# Nanobody Design Against Prophage pi2 Protein 38

The target is prophage pi2 protein 38 from Eubacteriales.

Target sequence: MTQIELCNQLKTIGYPVAYHHFTTSPDPPYIVYIRTTDDNISSDYKVHGKFKNYQVELYTVKKDLEAERKIEEILNTIDPEYKTFEEYIQSEQMYQVVYQIKVIERR

Starting nanobody, numbered sequentially along the chain: QVQLVESGGGLVQAGDSLRLSCAASGRHITFYAMGWFRQAPGKERERVASIEIFDDSTDYADSVKGRFTISRDNAKRTLYLQMNTLKPEDTAVYYCAAKHGRYWDYWGQGTQVTVSS

All structures here are computer models, and every effect on binding is predicted from them rather than measured.

## Tyr32Arg

For predicted binding, is Tyr32Arg an upgrade or a downgrade? A downgrade. In the nanobody's CDR1, Tyr32 rests against target Thr36 and hydrogen-bonds to the backbone of Thr37. The arginine variant cannot be placed reliably, so its contacts are unknown. The starting design remains the template, the best design so far.

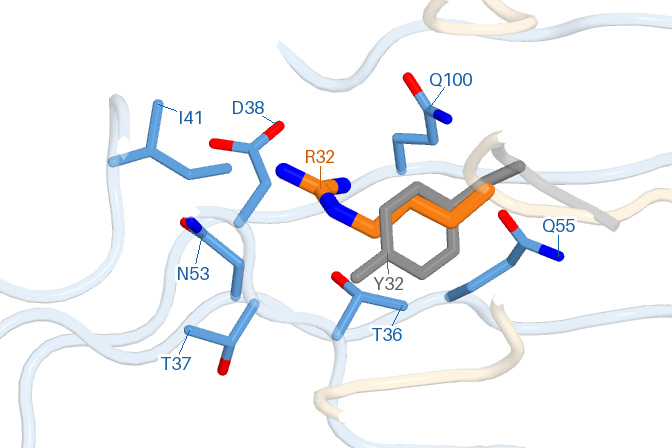
Tyr32Arg laid onto the earlier pose near Thr36, Thr37 and Gln55, with the old side chain gray, the new one orange and target residues blue. Each close-up shows one of several predicted models, with close polar atoms joined by dashes; only those that persist from model to model count as bonds in the text.

## Tyr32Asn and Arg102Glu

Do Tyr32Asn and Arg102Glu together make modelled binding tighter, looser or the same? Tighter. In CDR3, Arg102 holds a positive charge close to target Arg35. Glutamate turns that pairing into a salt bridge and adds a hydrogen bond between the two backbones. Asn32 only grazes target Thr36 and Gln55. The charge reversal is a plausible explanation, but this round cannot separate the replacements. Both enter the template.

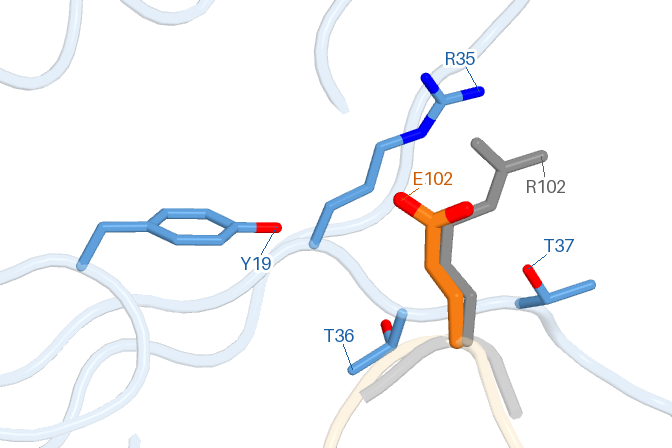
Arg102Glu with target Arg35, Thr36 and Thr37.

## Thr30Asn

Does Thr30Asn bring stronger predicted binding than the template's? No, it weakens sharply. Thr30, in CDR1, nestles against target Gln96 and hydrogen-bonds to it. Asparagine is also polar, but its longer shape may not fit, though the variant's placement is too uncertain to tell. Threonine stays.

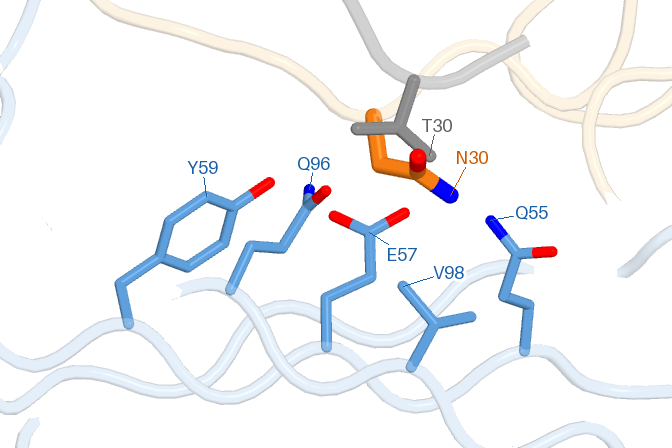
Thr30Asn near target Gln55, Glu57 and Gln96.

## Trp104Tyr

Is Trp104Tyr an upgrade or a downgrade for computed binding? An upgrade. The CDR3 tryptophan hardly reaches target Asp39, whereas tyrosine lies against it and forms a hydrogen bond. A hydroxyl at the tip of the ring probably suits this carboxylate better than the bulky indole does. Tyr104 joins the template.

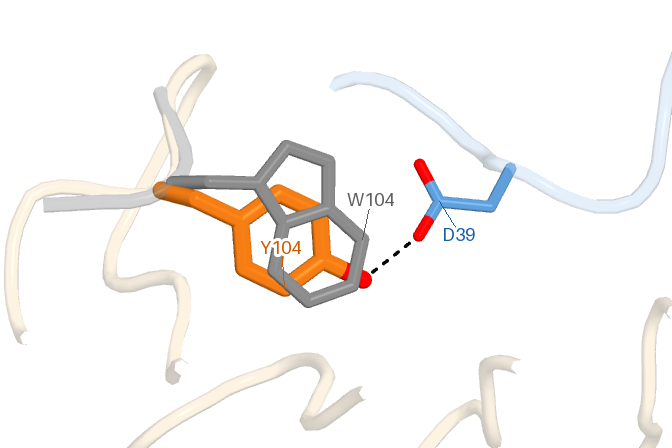
Trp104Tyr beside target Asp39.

## Thr30Ser

What is the predicted verdict on Thr30Ser: tighter, looser or the same? Looser. Serine preserves both hydrogen bonds, one to target Gln96 and one from its own backbone to Gln55, but loses the snug contact with Gln96. With asparagine also faring poorly, this position seems to favor threonine's compact, branched shape. The template keeps Thr30.

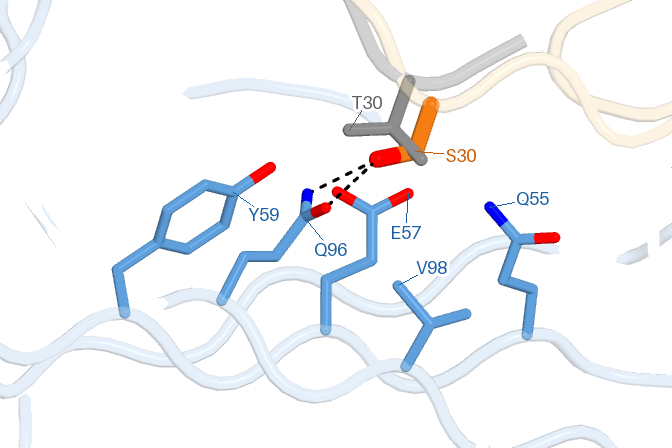
Thr30Ser near target Gln55 and Gln96.

## Asp55Ser

Is Asp55Ser expected to bind more strongly than the template? No, the two are about level. Neither side chain at this CDR2 position makes lasting contact with the target, which may be why removing the charge matters little. A new contact between nanobody His28 and target Glu92 brings no evident benefit. Asp55 stays.

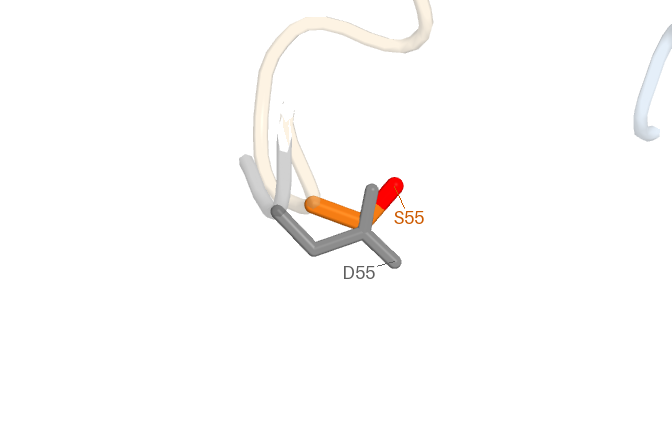
Asp55Ser, with no target residue close enough to draw.

## His100Arg and Glu102Asp

For modelled binding, is His100Arg with Glu102Asp an upgrade or a downgrade? Neither; it is a sideways move. In CDR3, Arg100 turns histidine's hydrogen bond with target Glu57 into a salt bridge and also bonds to the backbone of target His20. The shorter Asp102 loses its hold on target Arg35, including the salt bridge, leaving a hydrogen bond to the Thr37 backbone. A gain and a loss may be cancelling. The pair is not adopted.

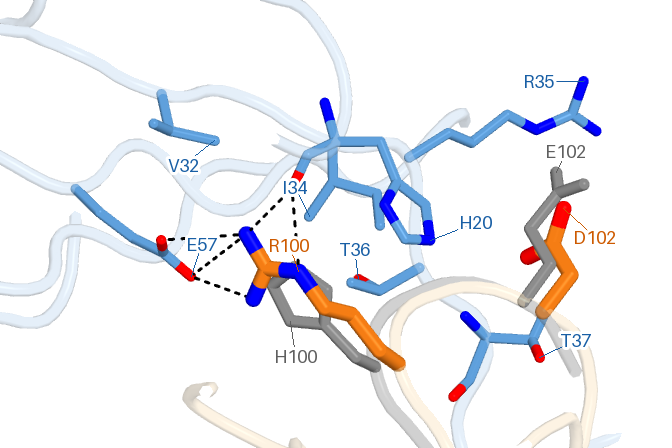
His100Arg and Glu102Asp with target His20, Arg35, Thr37 and Glu57.

## Glu102Ser

Does Glu102Ser leave computed binding tighter, looser or the same? Much looser. Serine still hydrogen-bonds to the backbone of target Arg35, but gives up the salt bridge and the close fit against Arg35 and Thr37. Nanobody Ser50 also loses its bond to target Asp39. The position appears to need both negative charge and reach, so Glu102 stays.

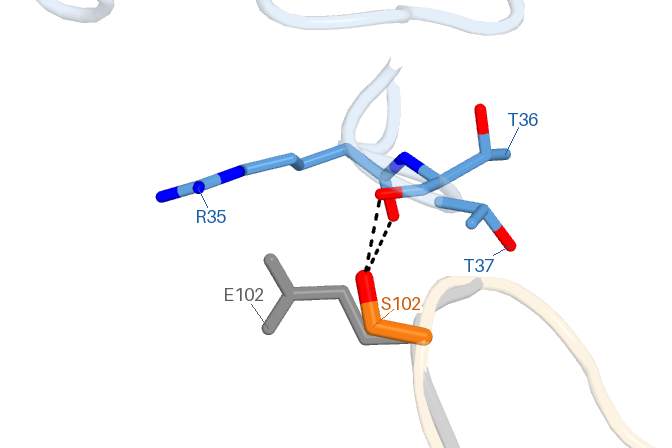
Glu102Ser with target Arg35, Thr36 and Thr37.

## His100Arg

Does His100Arg alone bring stronger predicted binding than the template's? Yes, it does. Arginine again forms a salt bridge with target Glu57 and a hydrogen bond to the His20 backbone. These apparently outweigh the loss of histidine's contact with target Ile34 and of some CDR1 contacts. The result also suggests that Glu102Asp offset this gain in the earlier pair. Arg100 enters the template.

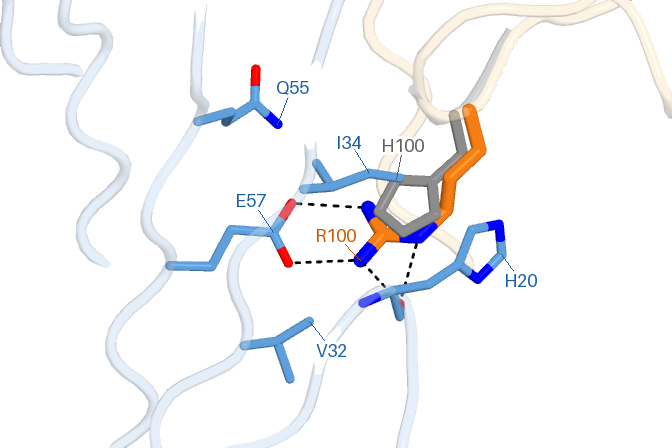
His100Arg with target His20, Ile34 and Glu57.

## Gly101Asp

Is Gly101Asp a predicted upgrade or downgrade? A large downgrade. Gly101, in CDR3, forms a backbone-to-backbone hydrogen bond with target Thr37. Aspartate loses it and leans against target His20, while nanobody Arg47 and Ser50 lose contacts with target Asp39. Adding a side chain probably disturbs the loop's close approach. Glycine is retained.

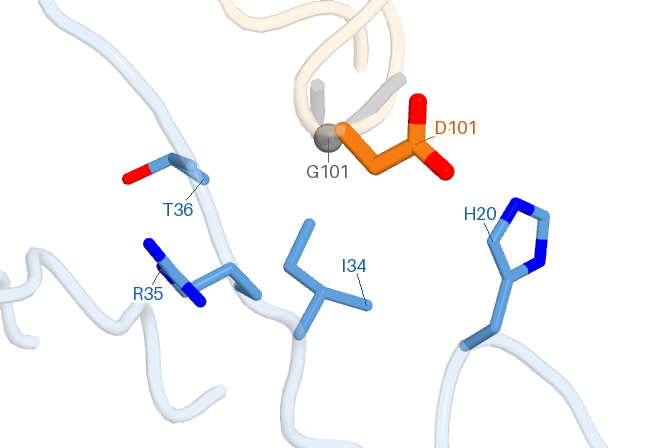
Gly101Asp near target His20, Ile34, Arg35 and Thr36.

## Ser57Asn

With Ser57Asn, is modelled binding tighter, looser or the same? About the same. The CDR2 serine has no persistent partner, and asparagine merely brushes target Asn40, apparently too lightly to matter. The template is unchanged.

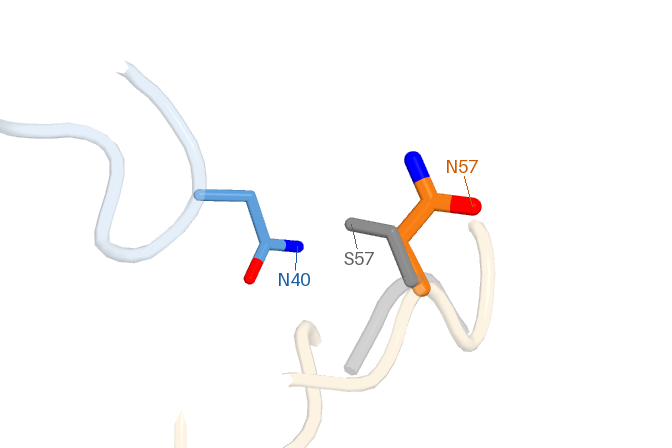
Ser57Asn near target Asn40.

## Phe54Asn and Asp59Gly

Do Phe54Asn and Asp59Gly, both in CDR2, strengthen computed binding? No, it weakens greatly. Phe54 covers target Gln55, Phe85, Val98 and Gln100. Asparagine hydrogen-bonds to Gln100 and still meets Phe85, but leaves the other two. Gly59 trades aspartate's faint contacts for a backbone bond to target Asn40, and nanobody Arg47 loses its salt bridge with target Asp39. Losing the ring over a partly hydrophobic patch may be costly, but either replacement could contribute. Neither is kept.

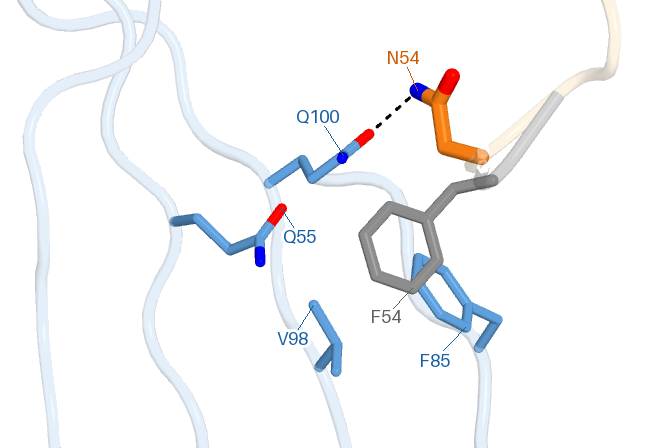
Phe54Asn with target Gln55, Phe85, Val98 and Gln100.

## Tyr106Trp

For predicted binding, is Tyr106Trp an upgrade or a downgrade? Neither; little changes. This CDR3 tyrosine only skims target His20, and the larger tryptophan finds no stable contact, so the position seems peripheral. Nanobody Glu52 loses a bond to the backbone of target Asp39 at no clear cost. Tyr106 stays.

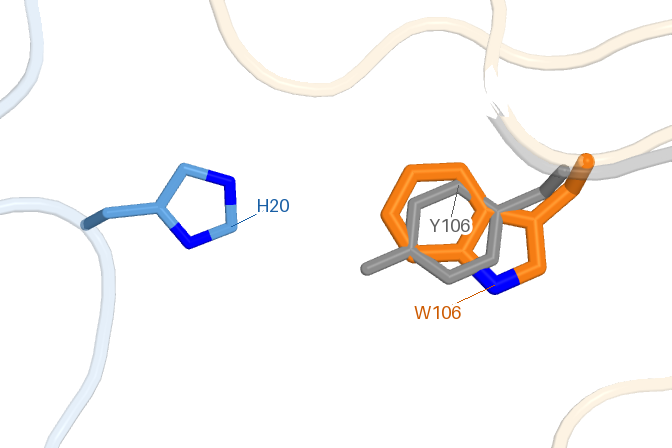
Tyr106Trp near target His20.

## Asn32Gly and Phe54Thr

What is the computed verdict on Asn32Gly with Phe54Thr: tighter, looser or the same? Far looser. Gly32 gives up asparagine's light contacts with target Thr36, Thr37 and Gln55. Thr54 still touches target Phe85 and Gln100, but no longer Gln55 or Val98. Both variants lacking Phe54 thus uncover the same residues, which points to the ring's value, although neither isolates it. The template stands.

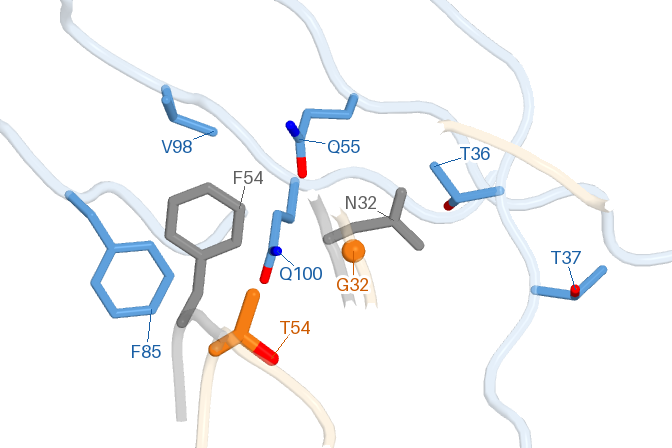
Phe54Thr and Asn32Gly with target Thr36, Gln55, Phe85, Val98 and Gln100.

## Arg100Lys

Is Arg100Lys predicted to bind more strongly than the template? No, much more weakly. Lysine keeps the salt bridge with target Glu57 and touches Ile34, but loses the hydrogen bond to the His20 backbone. Nanobody Glu102 also loses its salt bridge with target Arg35. Positive charge alone seems insufficient, perhaps because arginine's broad guanidinium group can serve two partners at once. Arg100 stays.

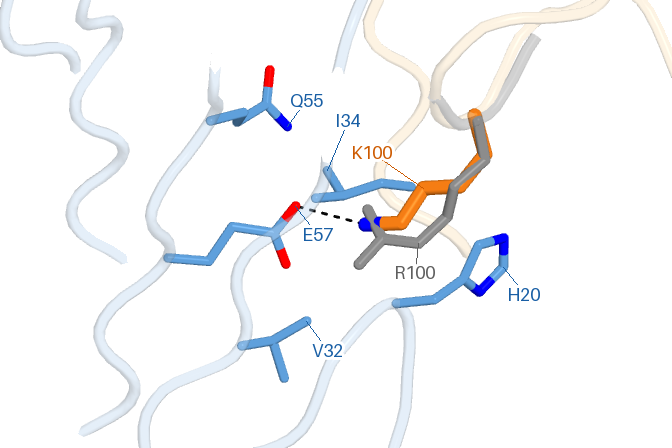
Arg100Lys with target His20, Ile34 and Glu57.

## Asn32Gln

Is Asn32Gln an upgrade or a downgrade for modelled binding? A downgrade. The longer glutamine settles against target Thr36 and hydrogen-bonds to Gln55, which asparagine only grazes. However, nanobody Arg47 and Ser50 lose their hold on target Asp39, including a salt bridge. The local gain may shift the nanobody at the expense of more valuable contacts. Asn32 is retained.

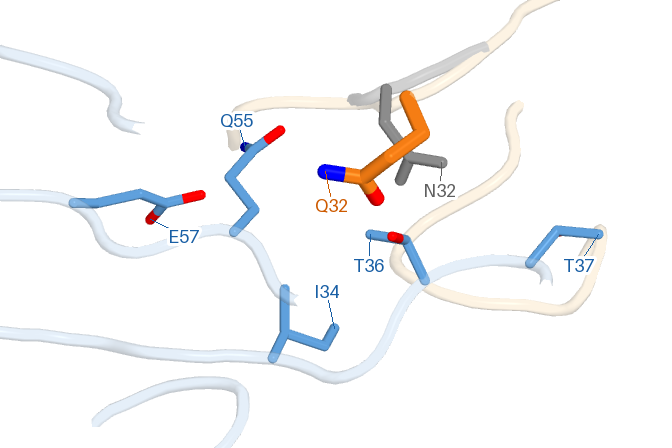
Asn32Gln with target Thr36, Thr37 and Gln55.

## His28Leu

Does His28Leu make predicted binding tighter, looser or the same? Looser. Both side chains at this CDR1 position lie against target Ile89. Leucine might seem a natural partner for isoleucine, and the contacts do not explain the decline. His28 stays.

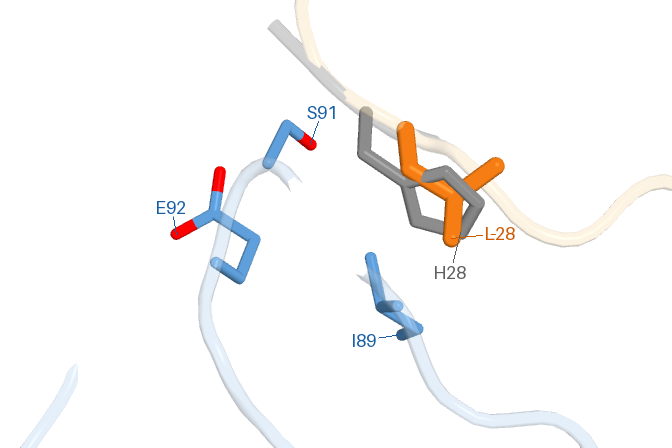
His28Leu near target Ile89, Ser91 and Glu92.

## The resulting design

The best design overall carries Tyr32Asn, His100Arg, Arg102Glu and Trp104Tyr. It is predicted to bind far better than the starting nanobody, and its interface is modelled with confidence.

Final sequence: QVQLVESGGGLVQAGDSLRLSCAASGRHITFNAMGWFRQAPGKERERVASIEIFDDSTDYADSVKGRFTISRDNAKRTLYLQMNTLKPEDTAVYYCAAKRGEYYDYWGQGTQVTVSS

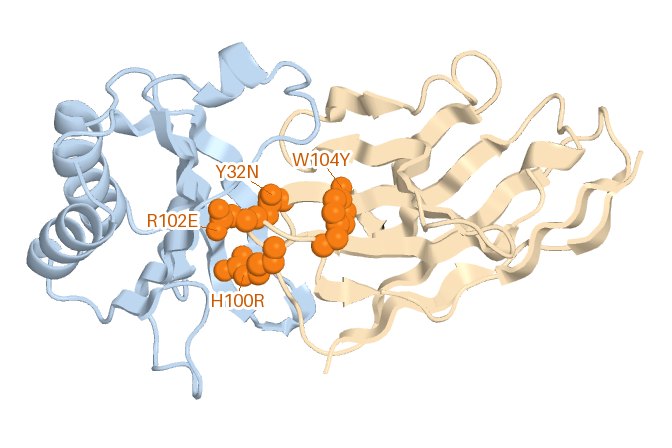
The whole final complex, with the target pale blue, the nanobody pale orange and the side chains that differ from the start as orange spheres.

## What this target wants from a binder

The predictions favor a CDR3 that complements the target's charges with side chains of the right shape. Arginine at 100 links target Glu57 and the His20 backbone, glycine at 101 meets the Thr37 backbone, and glutamate at 102 pairs with Arg35. They also favor surrounding target Asp39 with positive charges and hydrogen-bond donors: Tyr104, Ser50, Lys99 and the framework's Arg47.

In CDR1, the models prefer threonine at 30, bonded to target Gln96, and histidine at 28, against Ile89. Asparagine serves at 32, although its own contribution is never isolated. In CDR2, phenylalanine at 54 over target Phe85 and Val98 appears worth keeping, on the evidence of paired replacements. Nanobody positions 55, 57 and 106 are indifferent to the replacements tried.

The predictions argue against shortening or neutralizing Glu102, putting lysine at 100 or aspartate at 101, and using arginine or glutamine at 32. They also discourage serine or asparagine at 30, leucine at 28, and buying a new local hydrogen bond at the cost of the network around target Asp39.